The starting design was a 70-residue minibinder modelled against a toxin from Piscirickettsia salmonis, with its second helix lying across the target's surface. All structures and binding outcomes described here were computed, and none was measured in an experiment.

Target sequence: MHIEWSEEKNKKLKAERGFSFEDVVAAISLGKLLDNRAHPNPEYQHQNIAVVNIEGYAVMVPYVTKEDGTLFLKTAYPSRKATKHYLGEGDD

Starting design: GNSGNSDYIPLDEDEIKALVKKKGKASKLTFYDIYDDYFGAMFEAQKAGIPLSLAEKEAIAQAVIDRYLN

Predicted structure:
């Protein structure tokens, strides 16, 4: 599986949100993927979203699948609603 | 016009942030809630199999923003 992202966006994630796309990939590799909302219709490829547990928060990861099968991660952001739903710890 | 062409591509995060700034202020955490709800609303609207114009995508985004900033 080949995963890509914009390094410009990755720098903004690190600076503004305290995690990176590398952290997302590492969490998935450690079995922290909570959900994957991948649409089976190719016309909806831009609506794919993975949900990843990073340090007790559900992090939403919108992505697209490129024609060569590469996953392109568009962004990643923590979600209080998703944290409550997937992890049951919605204090923050 | 041609700028109204419909597709399934959601507005990106920067486009949503710009719409939020026009309406008011949101904390980082509130912005994440807005963007998350927008993505969900786009998913539900498009399950009907109708591609959305730019105006329709923006209308969905504005409806979500209004729930948080009004």
């Amino acid at each position: 599986m080949h995963i890509e992202w914009s390094e410009e966006k990755n720098k903004k994630l690190k600076a503004e949100r305290g995690f990176s796309f590398e952290d997302v990939v590492a969490a998935i590799s450690l079995g922290k993927l909570l959900d994957n909302r991948a649409h089976p219709n190719p016309e909806y490829q831009h609506q794919n979203i993975a949900v990843v547990n990073i340090e007790g928060y559900a992090v939403m990861v919108p992505y697209v699948t490129k024609e060569d099968g590469t996953l392109f991660l568009k962004t990643a952001y923590p979600s209080r609603k998703a944290t409550k739903h997937y992890l049951g710890e919605g204090d923050d | 016009g041609n700028s109204g062409n419909s597709d399934y591509i959601p507005l990106d995060e920067d486009e949503i942030k710009a719409l939020v700034k026009k309406k008011g202020k949101a904390s980082k955490l509130t912005f994440y809630d807005i963007y998350d709800d927008y993505f969900g609303a786009m998913f539900e609207a498009q399950k009907a199999g109708i591609p959305l114009s730019l105006a329709e995508k923006e209308a969905i985004a504005q409806a979500v923003i209004d729930r948080y900033l009004n």

Along helix 2 of the binder, Tyr32, Tyr35 and Asp36 gathered around the target's Tyr77, while Asp33 and Asp37 paired with the target's Arg80 and Lys81. Farther along, Phe39 rested on the target's Ile49 and Pro62, and Gln46 reached its Tyr44 and Gln47. From helix 1, the binder's Glu13 met the target's Lys9 and Arg17, and the preceding binder loop lay beside target residues from Glu43 to Gln47. Each trial mutated the running best, initially this design, and a mutation was carried forward only if it improved the prediction.

The first trial, D33A, shortened the helix 2 aspartate that formed a salt bridge with the target's Arg80. The model predicted a greatly weakened interface and could not place the binder with confidence. Alanine suits a helix but has no charge, so the lost ion pair was the likely cause.

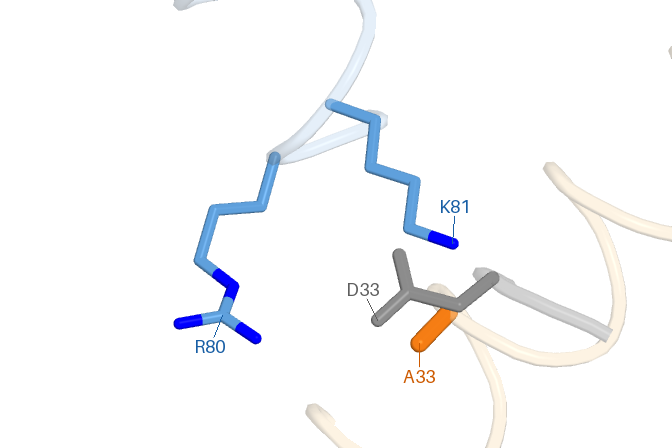
D33A near target Arg80 and Lys81, with the old side chain gray, the new one orange and target residues blue. In every panel, a dashed line is a polar contact in that particular model; the text follows the consensus of the predictions, so the two can differ.

D33E kept the negative charge facing the target's Arg80 and lengthened the side chain by a methylene group. In summary, the prediction was a large setback, with no reliable pose. Charge alone was apparently insufficient, and the position of the carboxylate probably mattered too.

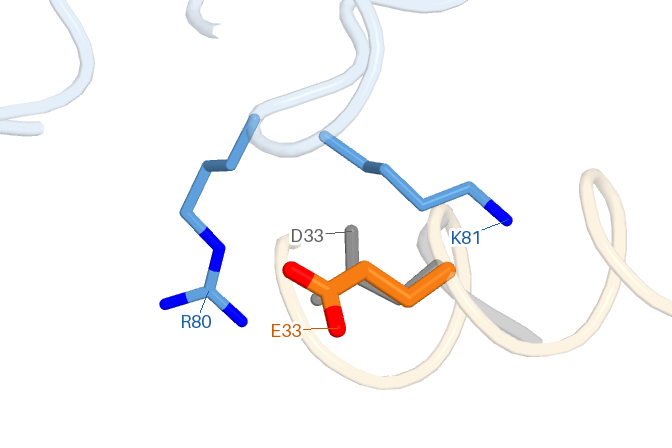
D33E overlaid on the earlier pose, beside target Arg80 and Lys81.

F43Q put a polar amide in place of a helix 2 phenylalanine that only grazed the target's Gln47. With this mutation, predicted affinity was roughly preserved. Gln43 lay against Gln47 and made a backbone hydrogen bond to it, while the binder's Asp36 lost its hydrogen bond to the target's Ser79. Gain and loss may have cancelled, and Phe43 stayed.

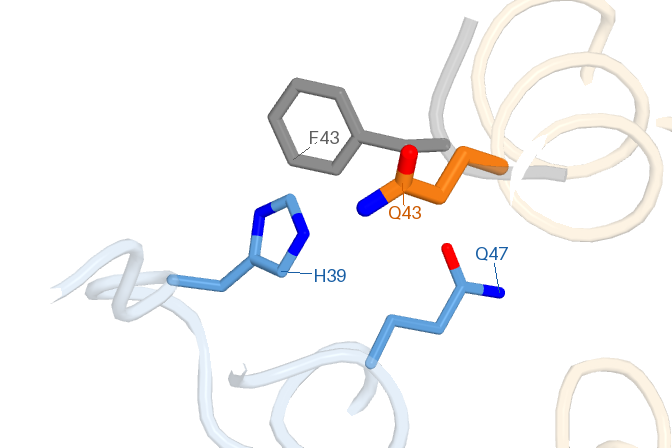
F43Q with target His39 and Gln47.

D37Y replaced the helix 2 aspartate paired with the target's Lys81 by an aromatic residue. The computed verdict on binding was much worse, and no dependable pose emerged. Tyrosine removed the charge and added bulk, either of which could have been responsible.

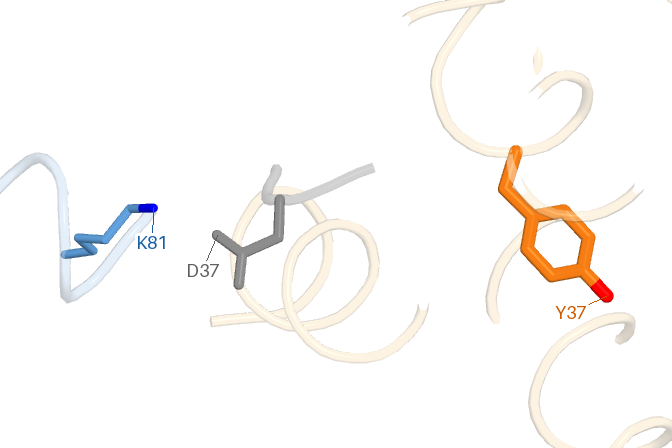
D37Y overlaid on the earlier pose, beside target Lys81.

Q46R changed the helix 2 glutamine that touched the target's Tyr44 and hydrogen-bonded to its Gln47. The prediction placed it far below the running best and left the binder's position uncertain. A longer, positively charged side chain may have fitted poorly where the neutral amide had been.

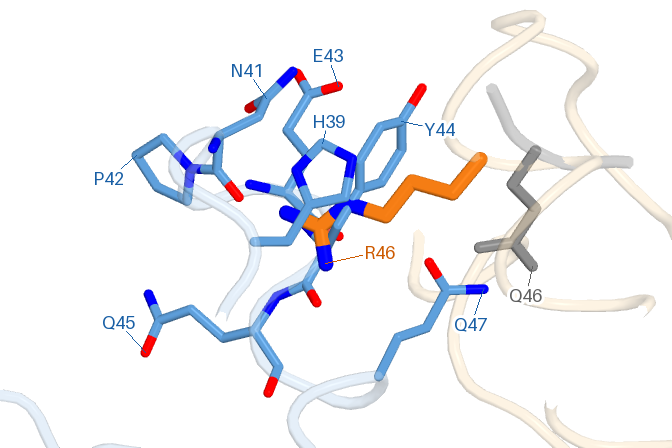
Q46R overlaid on the earlier pose, near target His39, Tyr44, Gln45 and Gln47.

Y8F removed the hydroxyl from a binder loop tyrosine that leaned on the target's Glu43 and Tyr44. Against the running best, it was computed to be about equivalent. Phe8 kept the Tyr44 contact, lost Glu43 and made a backbone hydrogen bond to the target's Gln47. The hydroxyl seemed dispensable, but without a gain the mutation was not kept.

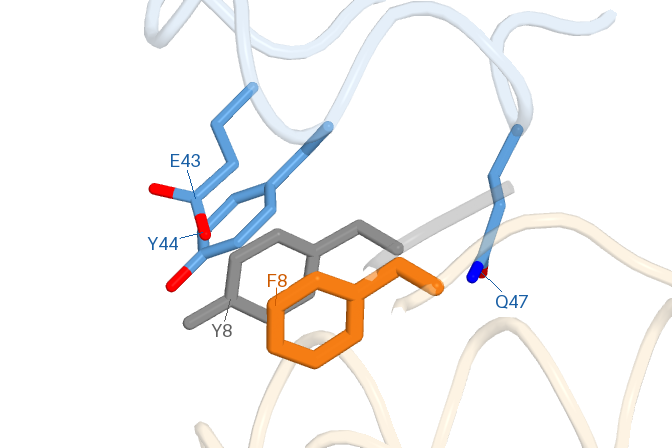
Y8F with target Glu43, Tyr44 and Gln47.

F43T put a small, branched residue where the binder's phenylalanine brushed the target's Gln47. The model predicted a weaker interface and gave no trustworthy pose. Since glutamine had been tolerated here, loss of the ring was an unlikely explanation. Threonine's shorter reach or lower helix propensity was more plausible.

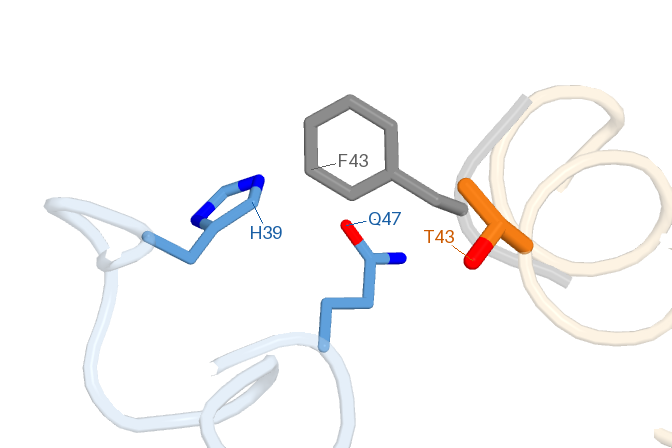
F43T with target His39 and Gln47.

D33N exchanged the binder's carboxylate opposite the target's Arg80 for an amide of nearly the same shape. The predicted result was a severe setback, without a well-defined pose. Together with alanine and glutamate, asparagine suggested that this position needed both the charge and the length of aspartate.

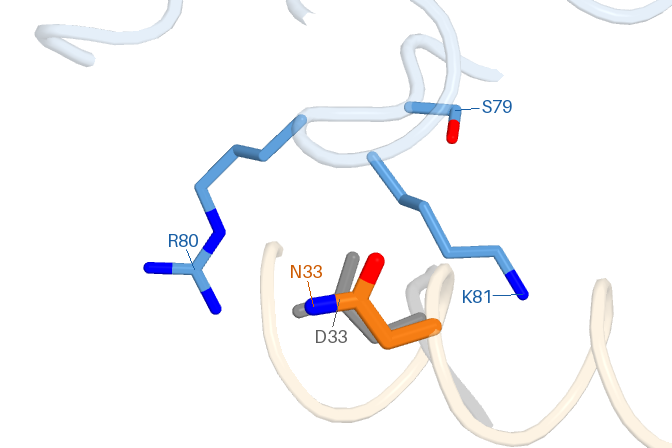
D33N overlaid on the earlier pose, beside target Ser79, Arg80 and Lys81.

E13V altered the helix 1 glutamate that formed salt bridges with the target's Lys9 and Arg17 and a hydrogen bond with its Thr75. With valine there, predicted affinity fell sharply, and the binder could not be placed reliably. A short hydrocarbon side chain can make none of those polar interactions, which probably explained the fall.

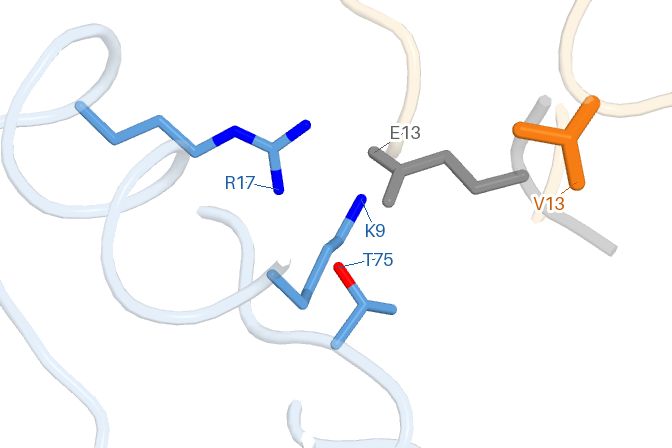
E13V overlaid on the earlier pose, with target Lys9, Arg17 and Thr75.

M42N replaced a helix 2 methionine whose contact with the target was a backbone hydrogen bond to Gln47. Modelled binding worsened greatly, and the pose became uncertain. That contact did not readily explain the result. Methionine may have supported the binder's own fold, and asparagine is also a poorer helix former.

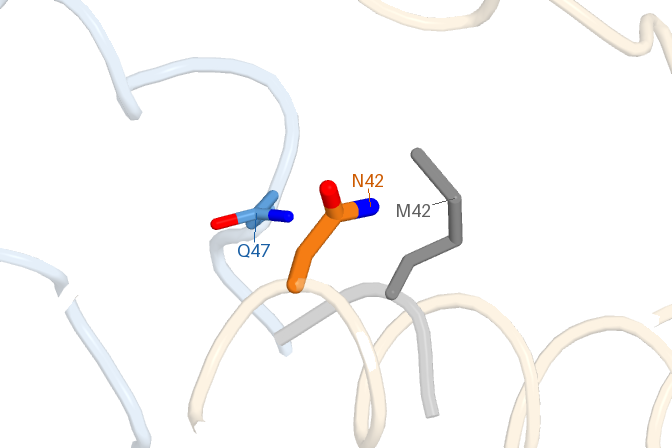
M42N overlaid on the earlier pose, beside target Gln47.

Y35M substituted a flexible, nonpolar chain for the helix 2 tyrosine lying against the target's Thr75 and Tyr77. The prediction ranked it far above the running best, and it was carried forward. Met35 touched only Tyr77. The binder's Asp36 gained a backbone hydrogen bond to that tyrosine, Phe39 traded the target's Ile49 for Tyr77, and Phe43 reached the target's Arg37. Meanwhile, binder Ile9 and Pro10 lost contact with target His46. Removing the rigid ring may have let the helix settle more closely around Tyr77.

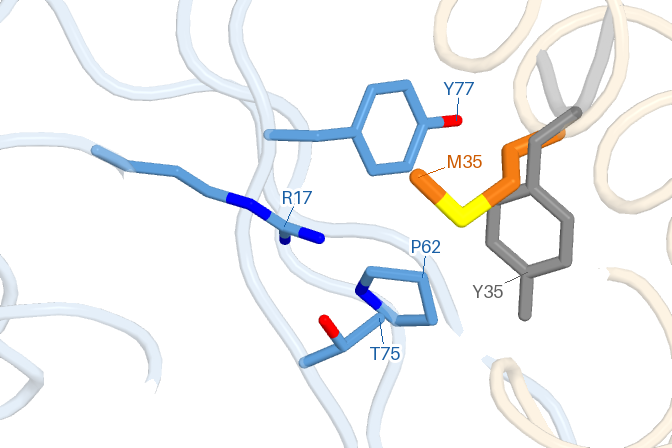
Y35M with target Arg17, Pro62, Thr75 and Tyr77.

On this new background, E13R reversed the charge of the binder glutamate that still engaged the target's Lys9, Arg17 and Thr75. Compared with the running best, it was predicted to be far worse, and no reliable pose was found. Arginine presumably replaced attraction with repulsion. As with valine, the acidic partner for this basic patch was gone.

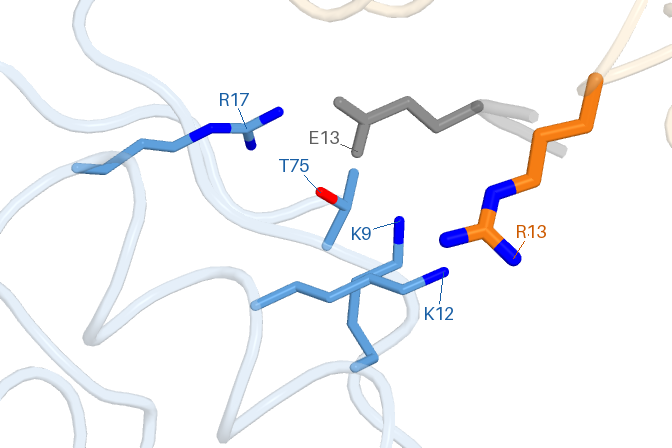
E13R overlaid on the earlier pose, with target Lys9, Lys12, Arg17 and Thr75.

K28R conserved the charge of a helix 2 lysine that hydrogen-bonded to the backbone of the target's Glu16. The model predicted a stronger interface, and the mutation joined Y35M in the running best. Arg28 kept the same bond, while binder Tyr32 lost its hydrogen bond to target Arg17 and binder Asp36 lost its backbone bond to target Tyr77. These contacts did not explain the gain, though the broad guanidinium group may have met the backbone at a better angle.

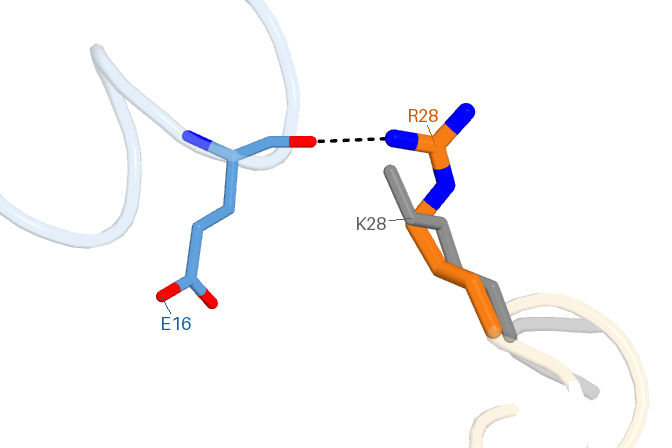
K28R with target Glu16.

F39H introduced a smaller, polar ring where the helix 2 phenylalanine rested on the target's Pro62 and Tyr77. Overall, the prediction was a setback. His39 retained Pro62 and hydrogen-bonded to the target's Gln47, but left Tyr77. Elsewhere, binder Asp14 paired with target Lys12 and binder Gln46 touched Gln47, while binder Asp36 and Lys47 lost hydrogen bonds to target Tyr77 and His39, respectively. The new polar contacts apparently could not offset the losses, notably those around Tyr77.

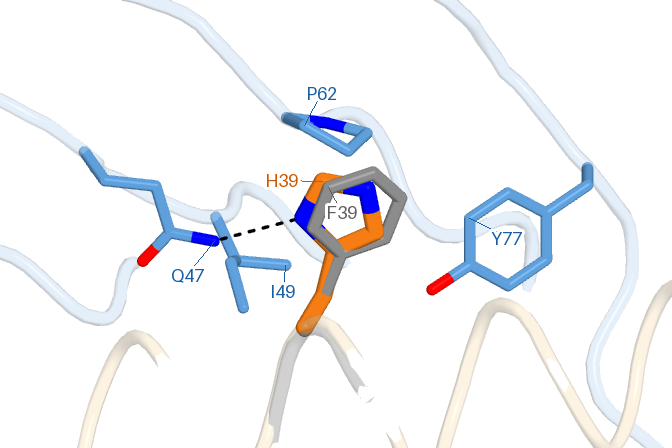
F39H with target Gln47, Ile49, Pro62 and Tyr77.

M35S put a small hydroxyl-bearing residue in place of the binder methionine touching the target's Tyr77. With this change, expected affinity dropped steeply, and the model settled on no clear pose. The earlier benefit of replacing tyrosine therefore seemed to involve more than making room, since the position probably still needed nonpolar bulk.

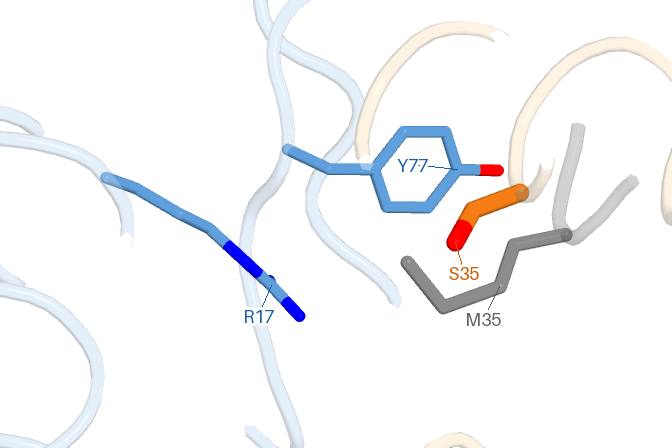
M35S with target Arg17 and Tyr77.

Q46R was then tried with Y35M+K28R in place. Here the binder's Gln46 hydrogen-bonded to the backbone of the target's Tyr44, His46 and Gln47. The computed verdict on binding was again much worse. Arg46 lay against those residues and the target's His39 but made none of the hydrogen bonds, and the binder's Lys47 lost its hold on His39. Surface contact seemed a poor substitute for an amide able both to donate and to accept hydrogen bonds.

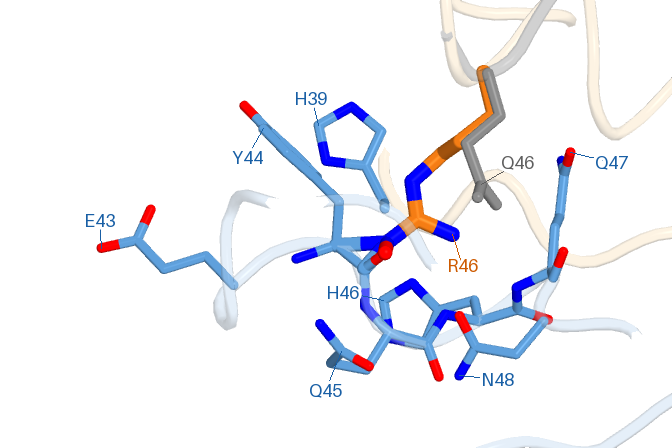
Q46R among target residues including His39, Tyr44, His46 and Gln47.

F39K swapped the binder phenylalanine lying on the target's Pro62 and Tyr77 for a flexible, positively charged chain. The prediction placed it far below the running best, with no dependable pose. Like histidine, lysine probably suited this largely nonpolar patch less well than phenylalanine, and the cost of burying a charge may explain why it fared so poorly.

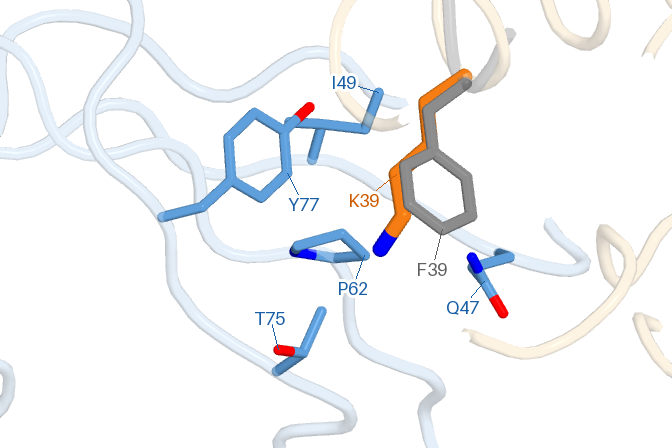
F39K overlaid on the earlier pose, with target Gln47, Ile49, Pro62, Thr75 and Tyr77.

D33T placed a neutral, branched residue at the binder's salt bridge to the target's Arg80. Relative to the running best, it was computed to be far worse. The binder took a different pose, in which Thr33 had no consistent contact with the target. As with the other replacements here, the loss of a precisely placed carboxylate was the likely cause.

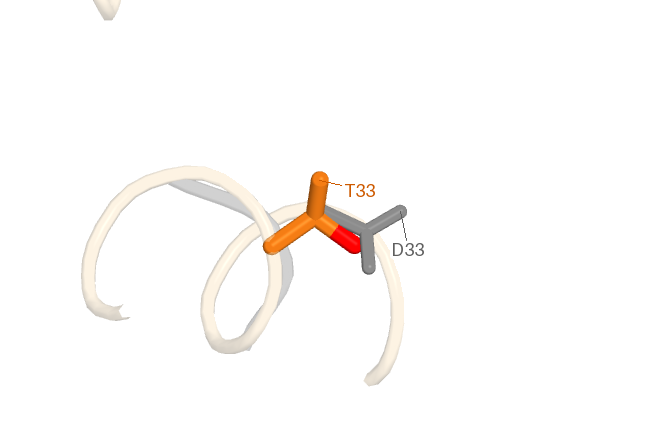
D33T with the old binder overlaid on the new pose and no target residue near enough to be drawn.

V64I added a methylene group to a helix 3 valine that made no lasting contact with the target. The model predicted a stronger interface, and the mutation was carried forward. Ile64 had no steady contact with the target either, so the contacts did not explain the gain. The larger side chain may have improved packing within the binder.

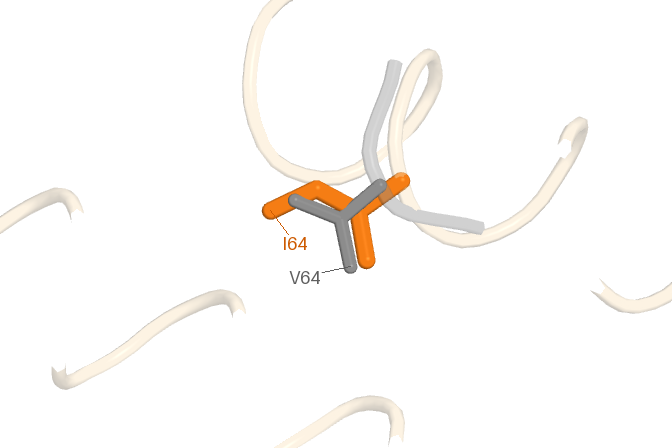
V64I, with no target residue near enough to be drawn.

The best design overall was Y35M+K28R+V64I. It ranked far above the starting design, and its interface was predicted with confidence.

Final design: GNSGNSDYIPLDEDEIKALVKKKGKASRLTFYDIMDDYFGAMFEAQKAGIPLSLAEKEAIAQAIIDRYLN

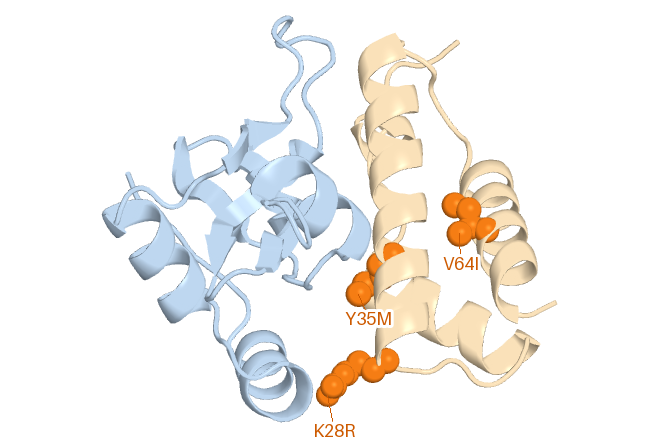
The final complex, with the target pale blue, the binder pale orange and the side chains changed by Y35M+K28R+V64I shown as orange spheres.

Against this target, the predictions favored a binder with well-placed acidic side chains: Glu13 facing the target's Lys9 and Arg17, Asp33 facing its Arg80, and Asp37 facing its Lys81. Every replacement tried at these positions was heavily penalized, even glutamate or asparagine at position 33. Around the target's Tyr77 and Pro62, they favored nonpolar bulk, with methionine preferred to tyrosine or serine at binder position 35 and phenylalanine preferred to histidine or lysine at 39. The binder's Tyr32 and Asp36 also engaged Tyr77, though neither was varied.

Toward the ends of helix 2, the predictions favored arginine over lysine at position 28 and glutamine at 46, both hydrogen-bonding to the target's backbone. Away from the interface, they preferred isoleucine to valine at binder position 64. Phenylalanine at 8 and glutamine at 43 were tolerated without benefit. The changes to avoid, by these predictions, were removing, reversing or displacing the binder's paired negative charges, putting small or charged polar residues at 35 or 39, and introducing asparagine at 42, threonine at 43 or arginine at 46.